Shaping a minibinder around an exposed isoleucine

An isoleucine juts from a helix of the target, a DUF86 domain-containing protein from Clostridia. Around it lies a mostly helical surface of aromatic and aliphatic side chains, bordered by charges. Here a series of variants of a 69-residue minibinder is ranked against that site. Nothing is measured in the lab: every structure and every effect on binding is a computational prediction.

The target sequence: MDEKLLTQIRFLKKYLNLLKDMAQKSKKEYLEDFIYKGAVERYLQLAIECCINIGNRIISLEQFKYDLTPPETYAEVFEKLQKIGLIEENLSTKLKTMTQFRNKLVHVYWEIDDAVVYDILQNNLKDIEEFLKIAIKYVQSEGK

The starting binder: MLTKEERFELMLRHLFPEASEENIRRFVRRADRDPFYKEILRFFIDDFEEQFPQFREEAERLREALARQ

The two are predicted to dock like this:
Amino acid sequence: MDEKLLTQIRFLKKYLNLLKDMAQKSKKEYLEDFIYKGAVERYLQLAIECCINIGNRIISLEQFKYDLTPPETYAEVFEKLQKIGLIEENLSTKLKTMTQFRNKLVHVYWEIDDAVVYDILQNNLKDIEEFLKIAIKYVQSEGK
Amino acid sequence: MLTKEERFELMLRHLFPEASEENIRRFVRRADRDPFYKEILRFFIDDFEEQFPQFREEAERLREALARQ
């Protein structure tokens, strides 16, 4: 089994578990705590980066089987995973949107709307978890 | 000599320079009684070491202090 892929899966599990617990705070409590908001933003960024790293590694491992070229953008990672049938269109669209959100967290954090971050925390961790489950199944089947 | 709480407060001042002293103190005090906030502090120690490698030894001391709980 691929060690780089296993490492990213372990990190993604770690961040996702923390984020799920963080999602249990009310919107009022969340908006009132600058440190808590910062933590949520950081670990969302890291979780999304794990998804990108996992996707890139799978593309690298599958590139000759499916005649893939390397992605040039983070969004292309998930487009290529969709093309080979690893993820469905709905999940691909959701993950591509998350790369745009991650870019805002990294480059234009002053434009981040706290209510949007809270909404992602409440409603979109399931998309990250779905991708994690797909990645786990991939390593278990490709361990051969 | 800094207390255990003051050491965590110093870490948070580095990570969140715009956070108020009241927010920092409340967060650290909450971690004393709430295992989930203590877990968040554990993640912050990793970030602290990554962003401020000159504090690597302090990060290890903070991990040891947190683990003794």

The isoleucine is target Ile35, and in the starting model a loop and the second and third helices of the binder gather around it. Each round makes one substitution in the template, the best design so far.

What happens when binder glutamate 18 changes to methionine? The design ranks far lower. The glutamate sits in the loop against target Phe34, and with methionine the binder can no longer be placed reliably. A charged tip may suit this position better than an oily one, though the contact alone does not explain so large a drop.

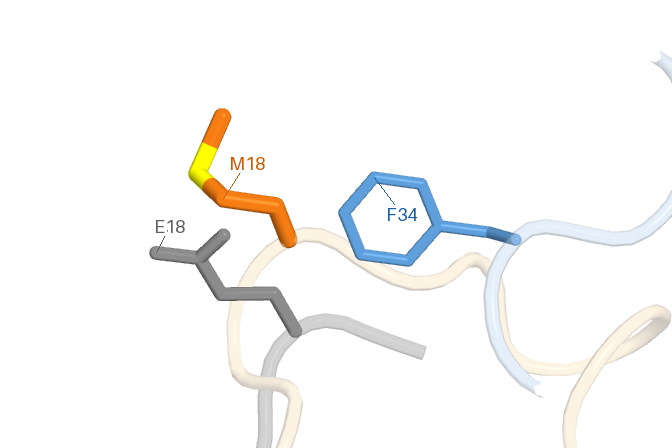
Glutamate 18 to methionine beside target Phe34, with the old side chain in gray, the new one in orange and the target in blue. The close-ups each come from a single predicted structure, whose polar contacts are dashed; a bond that most other predictions lack is treated as absent in the text.

How does aspartate 47 to tyrosine fare in the binder's third helix? It is predicted to be strongly deleterious. The aspartate forms a salt bridge with target Arg42 and a hydrogen bond with target Tyr43, while the variant has no dependable docking. Tyrosine removes the charge and adds a rigid ring, and this round cannot separate the two effects.

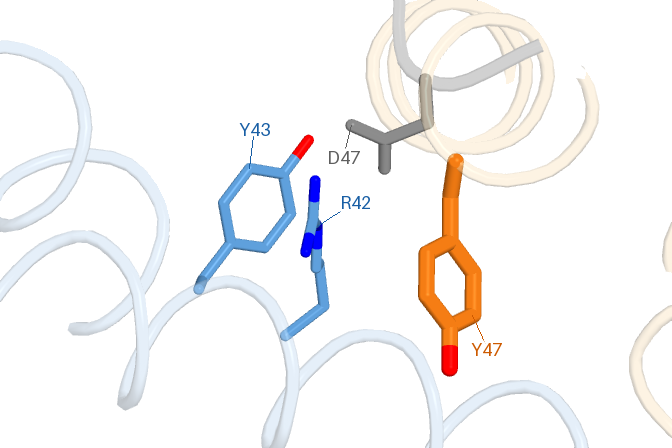
Aspartate 47 to tyrosine, with target Arg42 and Tyr43.

What about binder tyrosine 37 to phenylalanine, in the same helix? The modelled interaction gets much weaker. The tyrosine rests against target Lys25 and Tyr36, and the variant's placement is uncertain. Only a hydroxyl is removed, which suggests that the polar tip matters beside the lysine.

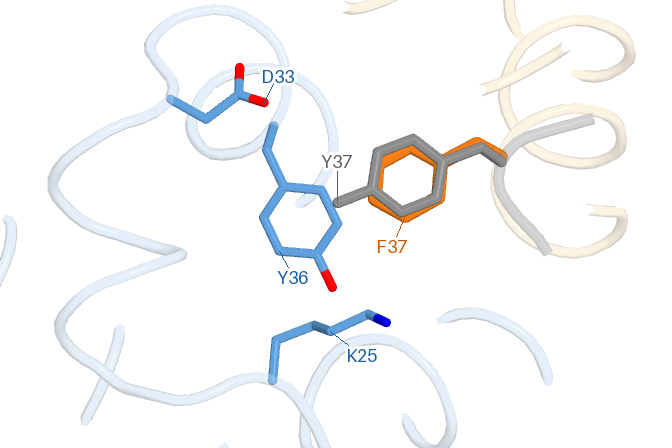
Tyrosine 37 to phenylalanine, with target Lys25, Asp33 and Tyr36.

One position earlier, what does phenylalanine 36 to glutamate do? It is computed to be highly unfavorable. The binder's ring covers target Leu18, Asp21, Met22 and Tyr36, whereas glutamate yields no convincing complex. A negative charge is probably costly to bury in a largely nonpolar patch, especially next to an aspartate.

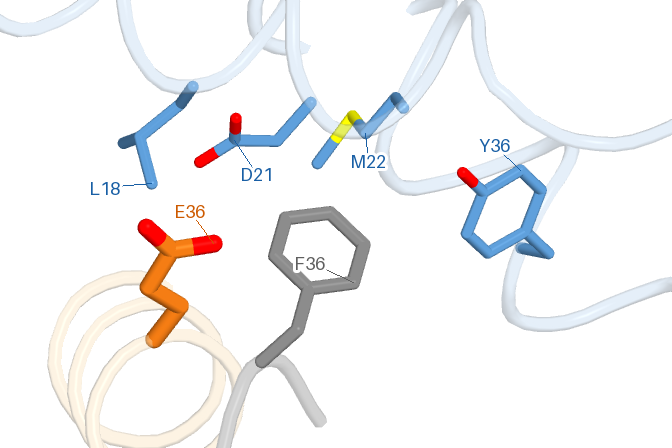
Phenylalanine 36 to glutamate, with target Leu18, Asp21, Met22 and Tyr36.

What follows from changing binder arginine 42 to methionine? The variant ranks lower. Neither side chain keeps steady contact with the target from this third-helix position, but binder Asp47 loses its hydrogen bond to target Tyr43. The effect seems indirect, perhaps a shift in how the helix sits.

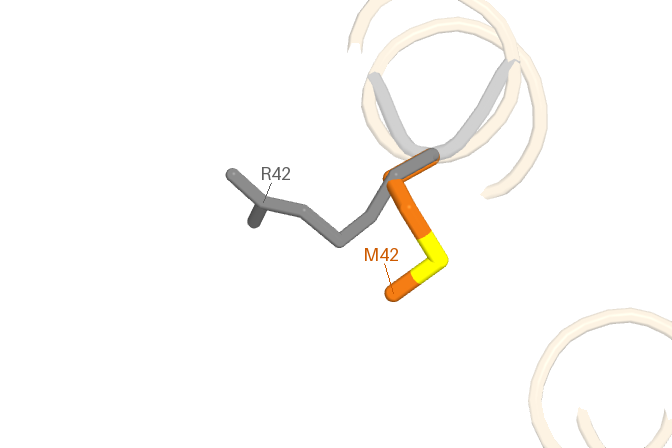
Arginine 42 to methionine, with the old binder laid onto the new pose and no target residue close enough to draw.

What if binder aspartate 47 changes to glycine? This is predicted to be severely damaging. No side chain remains to reach target Arg42 or Tyr43, and the model cannot settle on a bound arrangement. Glycine also tends to destabilize helices, which may add to the cost.

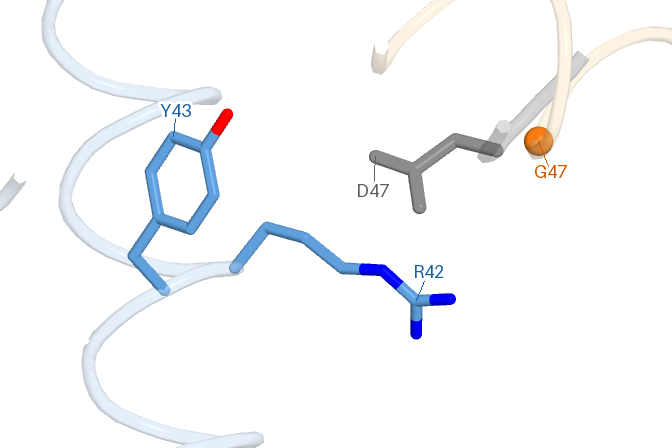
Aspartate 47 to glycine, with target Arg42 and Tyr43.

How does the third helix respond to phenylalanine 44 to valine? The modelled interaction weakens sharply. Phenylalanine lies against target Ile35 and Ala39, while valine only grazes target Tyr43. Binder Ala19, Asn23 and Ile24 also lose touch with Ile35, so the short, branched side chain appears to unsettle the whole cluster.

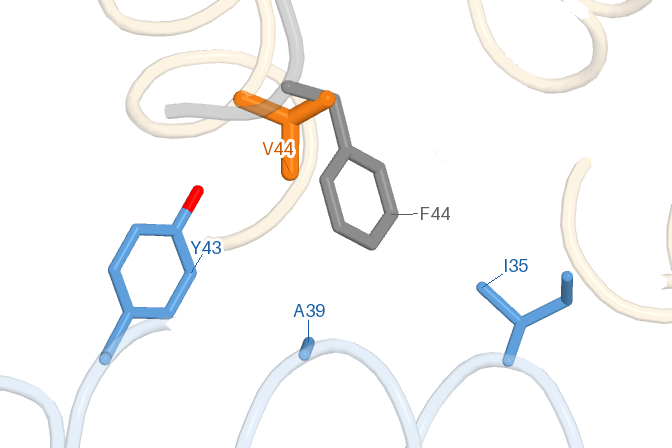
Phenylalanine 44 to valine, with target Ile35, Ala39 and Tyr43.

In the binder's second helix, what comes of phenylalanine 27 to leucine? It ranks far below the template. The ring presses against target Ile35, and the leucine variant has no trustworthy placement. Leucine is hydrophobic too, so the ring's reach or flat shape is probably what counts.

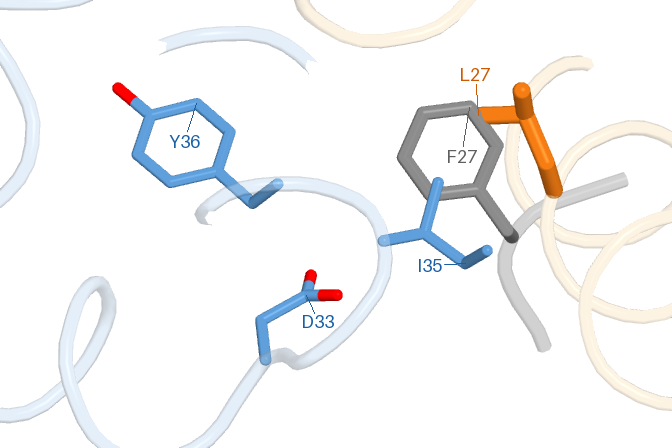
Phenylalanine 27 to leucine, with target Asp33, Ile35 and Tyr36.

And aspartate 46 to isoleucine, back in the third helix? This substitution is computed to be unfavorable. The aspartate's salt bridge to target Lys14 disappears, and isoleucine finds no lasting partner. Binder Phe27 gains contact with target Tyr36, apparently too little to offset the lost charge pair.

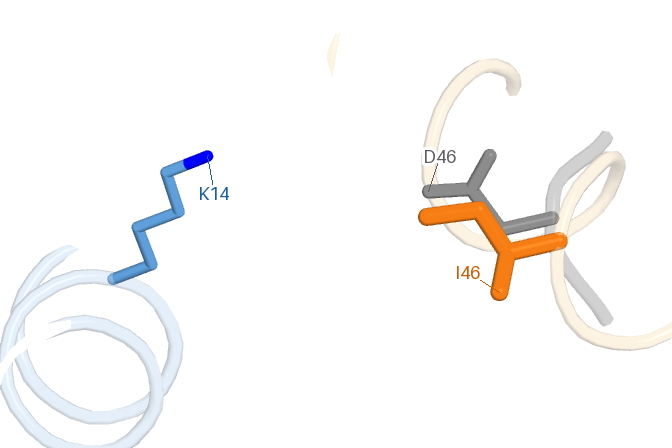
Aspartate 46 to isoleucine, with target Lys14.

What is the effect of alanine 19 to glycine in the binder's loop? It is predicted to be highly deleterious. Alanine tucks against target Ile35, and with glycine the docking becomes unreliable. Losing the methyl group may both remove that contact and leave the loop too flexible.

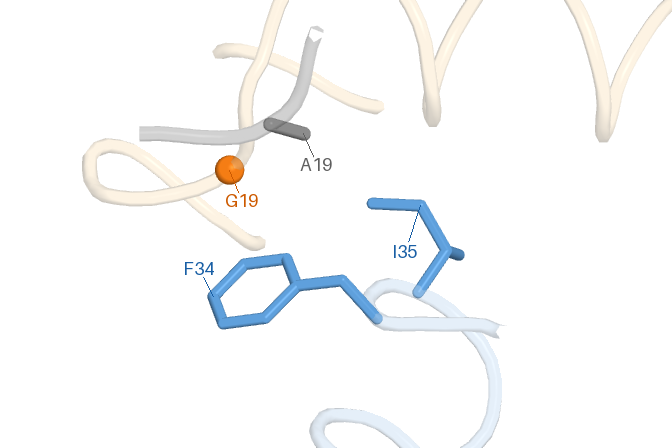
Alanine 19 to glycine, with target Phe34 and Ile35.

Where does phenylalanine 43 to glycine leave the binder? The modelled interaction gets weaker. From the third helix, the ring spans target Lys14, Tyr15, Leu18 and Tyr43, with a backbone hydrogen bond to Tyr43. Glycine offers only a backbone hydrogen bond to target Arg42, and binder Phe36 and Ile40 come away from target Tyr36. Binder Glu39 now pairs with target Lys14, and binder Arg30 leaves the like charge of target Lys25, which may cushion the loss.

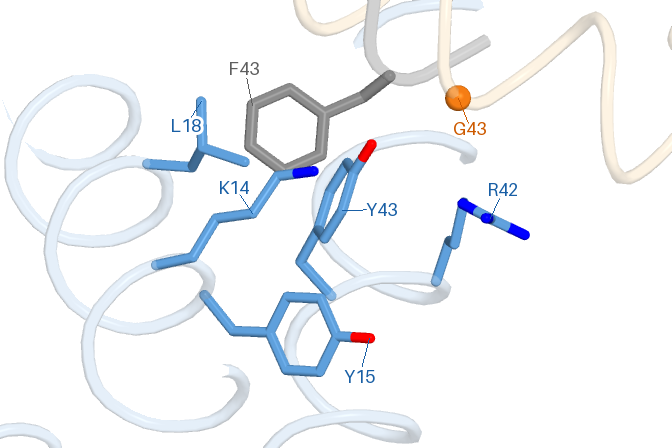
Phenylalanine 43 to glycine, with target Lys14, Tyr15, Leu18, Arg42 and Tyr43.

What does asparagine 23 to glutamate do in the second helix? It is predicted to be beneficial, and this variant replaces the starting binder as the template. Asparagine hydrogen bonds to target Asp33 and the backbone of Phe34 while touching Ile35, whereas glutamate simply leans on Phe34. Binder Ala19 and Ile24 also lose contact with Ile35. The contacts do not explain the gain, though glutamate's greater preference for helices might contribute.

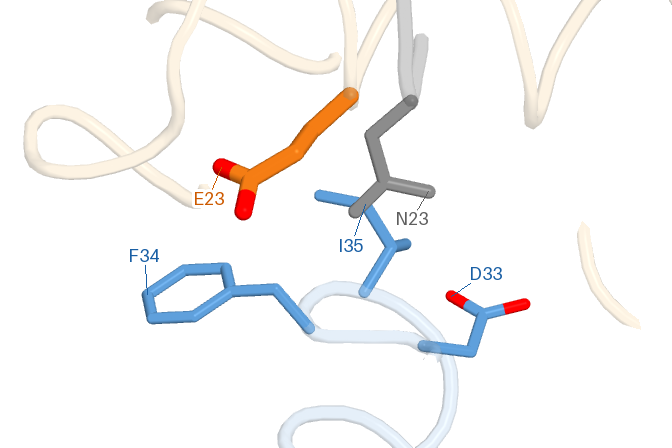
Asparagine 23 to glutamate, with target Asp33, Phe34 and Ile35.

How does glutamate 39 to leucine fare in the third helix? It ranks higher and joins Glu23 in the template. Glutamate only brushes target Leu18, but leucine settles against it. Matching one nonpolar side chain with another seems to outweigh the contact that binder Phe43 loses with target Tyr15.

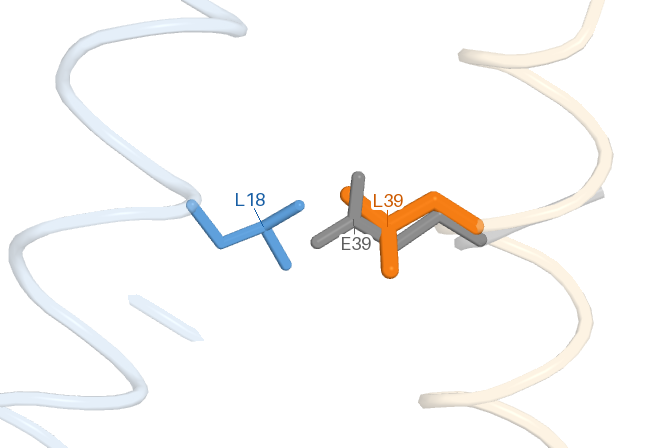
Glutamate 39 to leucine, with target Leu18.

What about phenylalanine 16 to isoleucine in the loop? It is computed to be strongly unfavorable. The ring reaches target Ile35 and Gly38, while isoleucine keeps only Ile35. Binder Ala19 regains contact with Ile35, but binder Tyr37 loses a hydrogen bond to target Lys25. A broad ring plausibly fills the space over the glycine in a way isoleucine cannot.

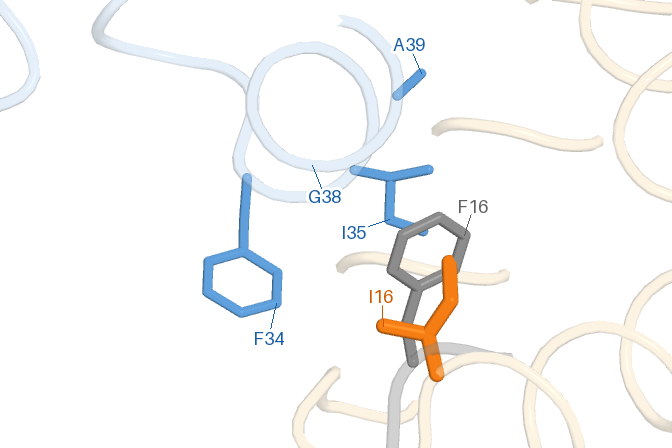
Phenylalanine 16 to isoleucine, with target Phe34, Ile35, Gly38 and Ala39.

What happens with binder phenylalanine 36 to leucine? The modelled interaction gets stronger, and Leu36 is carried into the template. Leucine gives up target Leu18 but retains Asp21, Met22 and Tyr36. Binder Ile40 now meets target Met22, and binder Phe43 recovers target Tyr15. Taken with the glutamate result, this suggests that the position needs a nonpolar side chain, and that a smaller one lets its neighbors fit more closely.

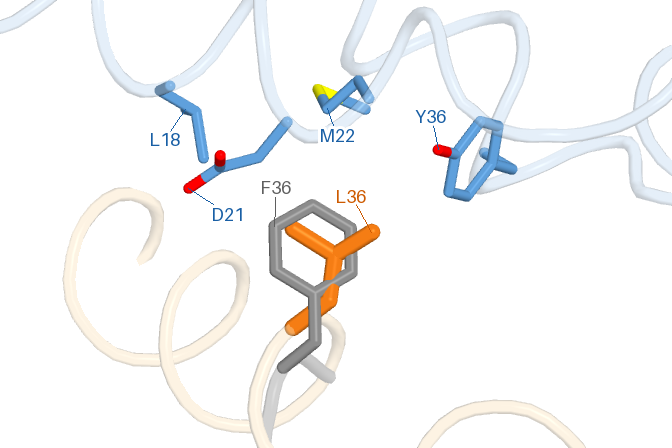
Phenylalanine 36 to leucine, with target Leu18, Asp21, Met22 and Tyr36.

And binder phenylalanine 43 to leucine? The design ranks far lower. Leucine still touches target Leu18 and Tyr43, but loses Lys14, Tyr15 and the backbone hydrogen bond. Binder Asp46 loses its bridge to Lys14, and binder Phe44 and Asp47 no longer nestle against Tyr43, although binder Glu50 gains a bridge to target Arg42. Since glycine also ranks lower here, the ring's breadth appears important.

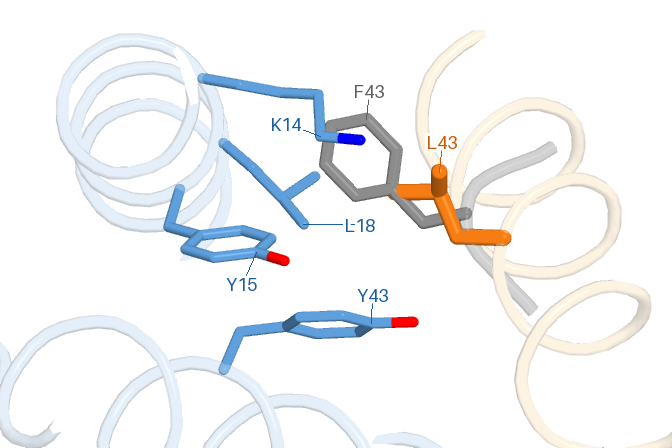
Phenylalanine 43 to leucine, with target Lys14, Tyr15, Leu18 and Tyr43.

What comes of binder aspartate 47 to tryptophan? It is predicted to be neutral, so the template keeps aspartate. Tryptophan lies against target Arg42, giving up the salt bridge to it and the contacts with target Tyr43. Binder Glu50 pairs with Arg42 instead, which may compensate. The aspartate is therefore replaceable in this setting, and the contrast with tyrosine could reflect either the different ring or the changed template.

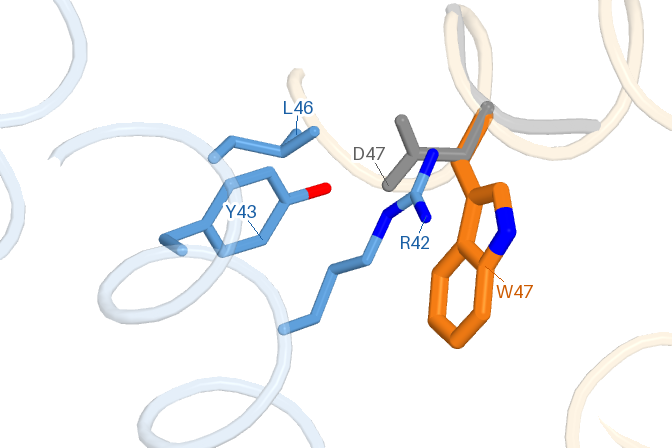
Aspartate 47 to tryptophan, with target Arg42, Tyr43 and Leu46.

How does binder phenylalanine 44 to methionine compare? It is predicted to be tolerated, ranking about level with the template, which stays unchanged. The ring's contacts with target Ile35, Ala39 and Tyr43 give way to a backbone hydrogen bond to Tyr43, so contacts alone do not account for the tie. Methionine is longer than valine and better suited to a helix, which may help preserve the surrounding structure.

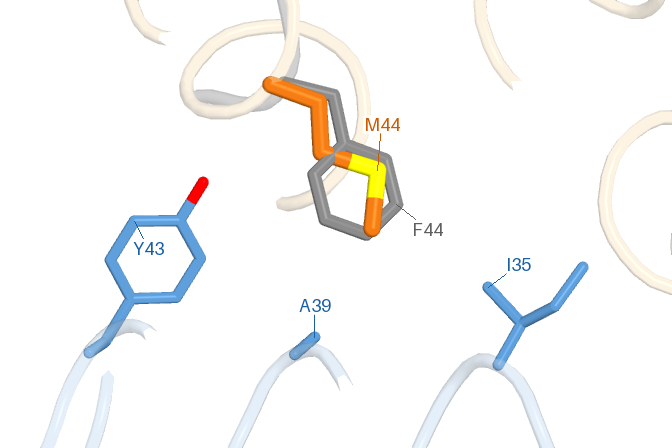
Phenylalanine 44 to methionine, with target Ile35, Ala39 and Tyr43.

The best design overall combines asparagine 23 to glutamate, glutamate 39 to leucine and phenylalanine 36 to leucine. It ranks far above the starting binder, and its interface is predicted with confidence.

Its sequence: MLTKEERFELMLRHLFPEASEEEIRRFVRRADRDPLYKLILRFFIDDFEEQFPQFREEAERLREALARQ

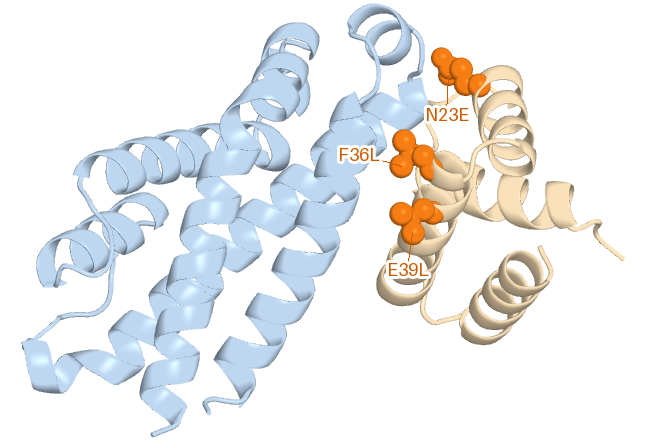
The final complex, with the target in pale blue, the binder in pale orange and the side chains that differ from the start as orange spheres.

Against this target, the predictions favor a close nonpolar enclosure of target Ile35, with phenylalanines at binder positions 16 and 27, alanine at 19, and phenylalanine at 44, where methionine is also tolerated. Over the patch around target Leu18 and Met22, they favor leucines at binder positions 36 and 39 beside a broad phenylalanine at 43. At the edges, they favor binder Glu23 against target Phe34, binder Tyr37 hydrogen bonding to target Lys25, and binder Asp46 paired with target Lys14. Target Arg42 appears to want an acidic partner, supplied by binder Asp47 or, with tryptophan there, by Glu50.

The predictions argue against a negative charge at binder position 36, glycine at 19, 43 or 47, and trading the rings at 16, 27, 43 or 44 for smaller branched side chains. They also discourage adding hydrophobic residues indiscriminately, as with methionine at 18 or 42 and isoleucine at 46. The favored binder is nonpolar where its shape matches the target and keeps polar partners for the charges along the rim.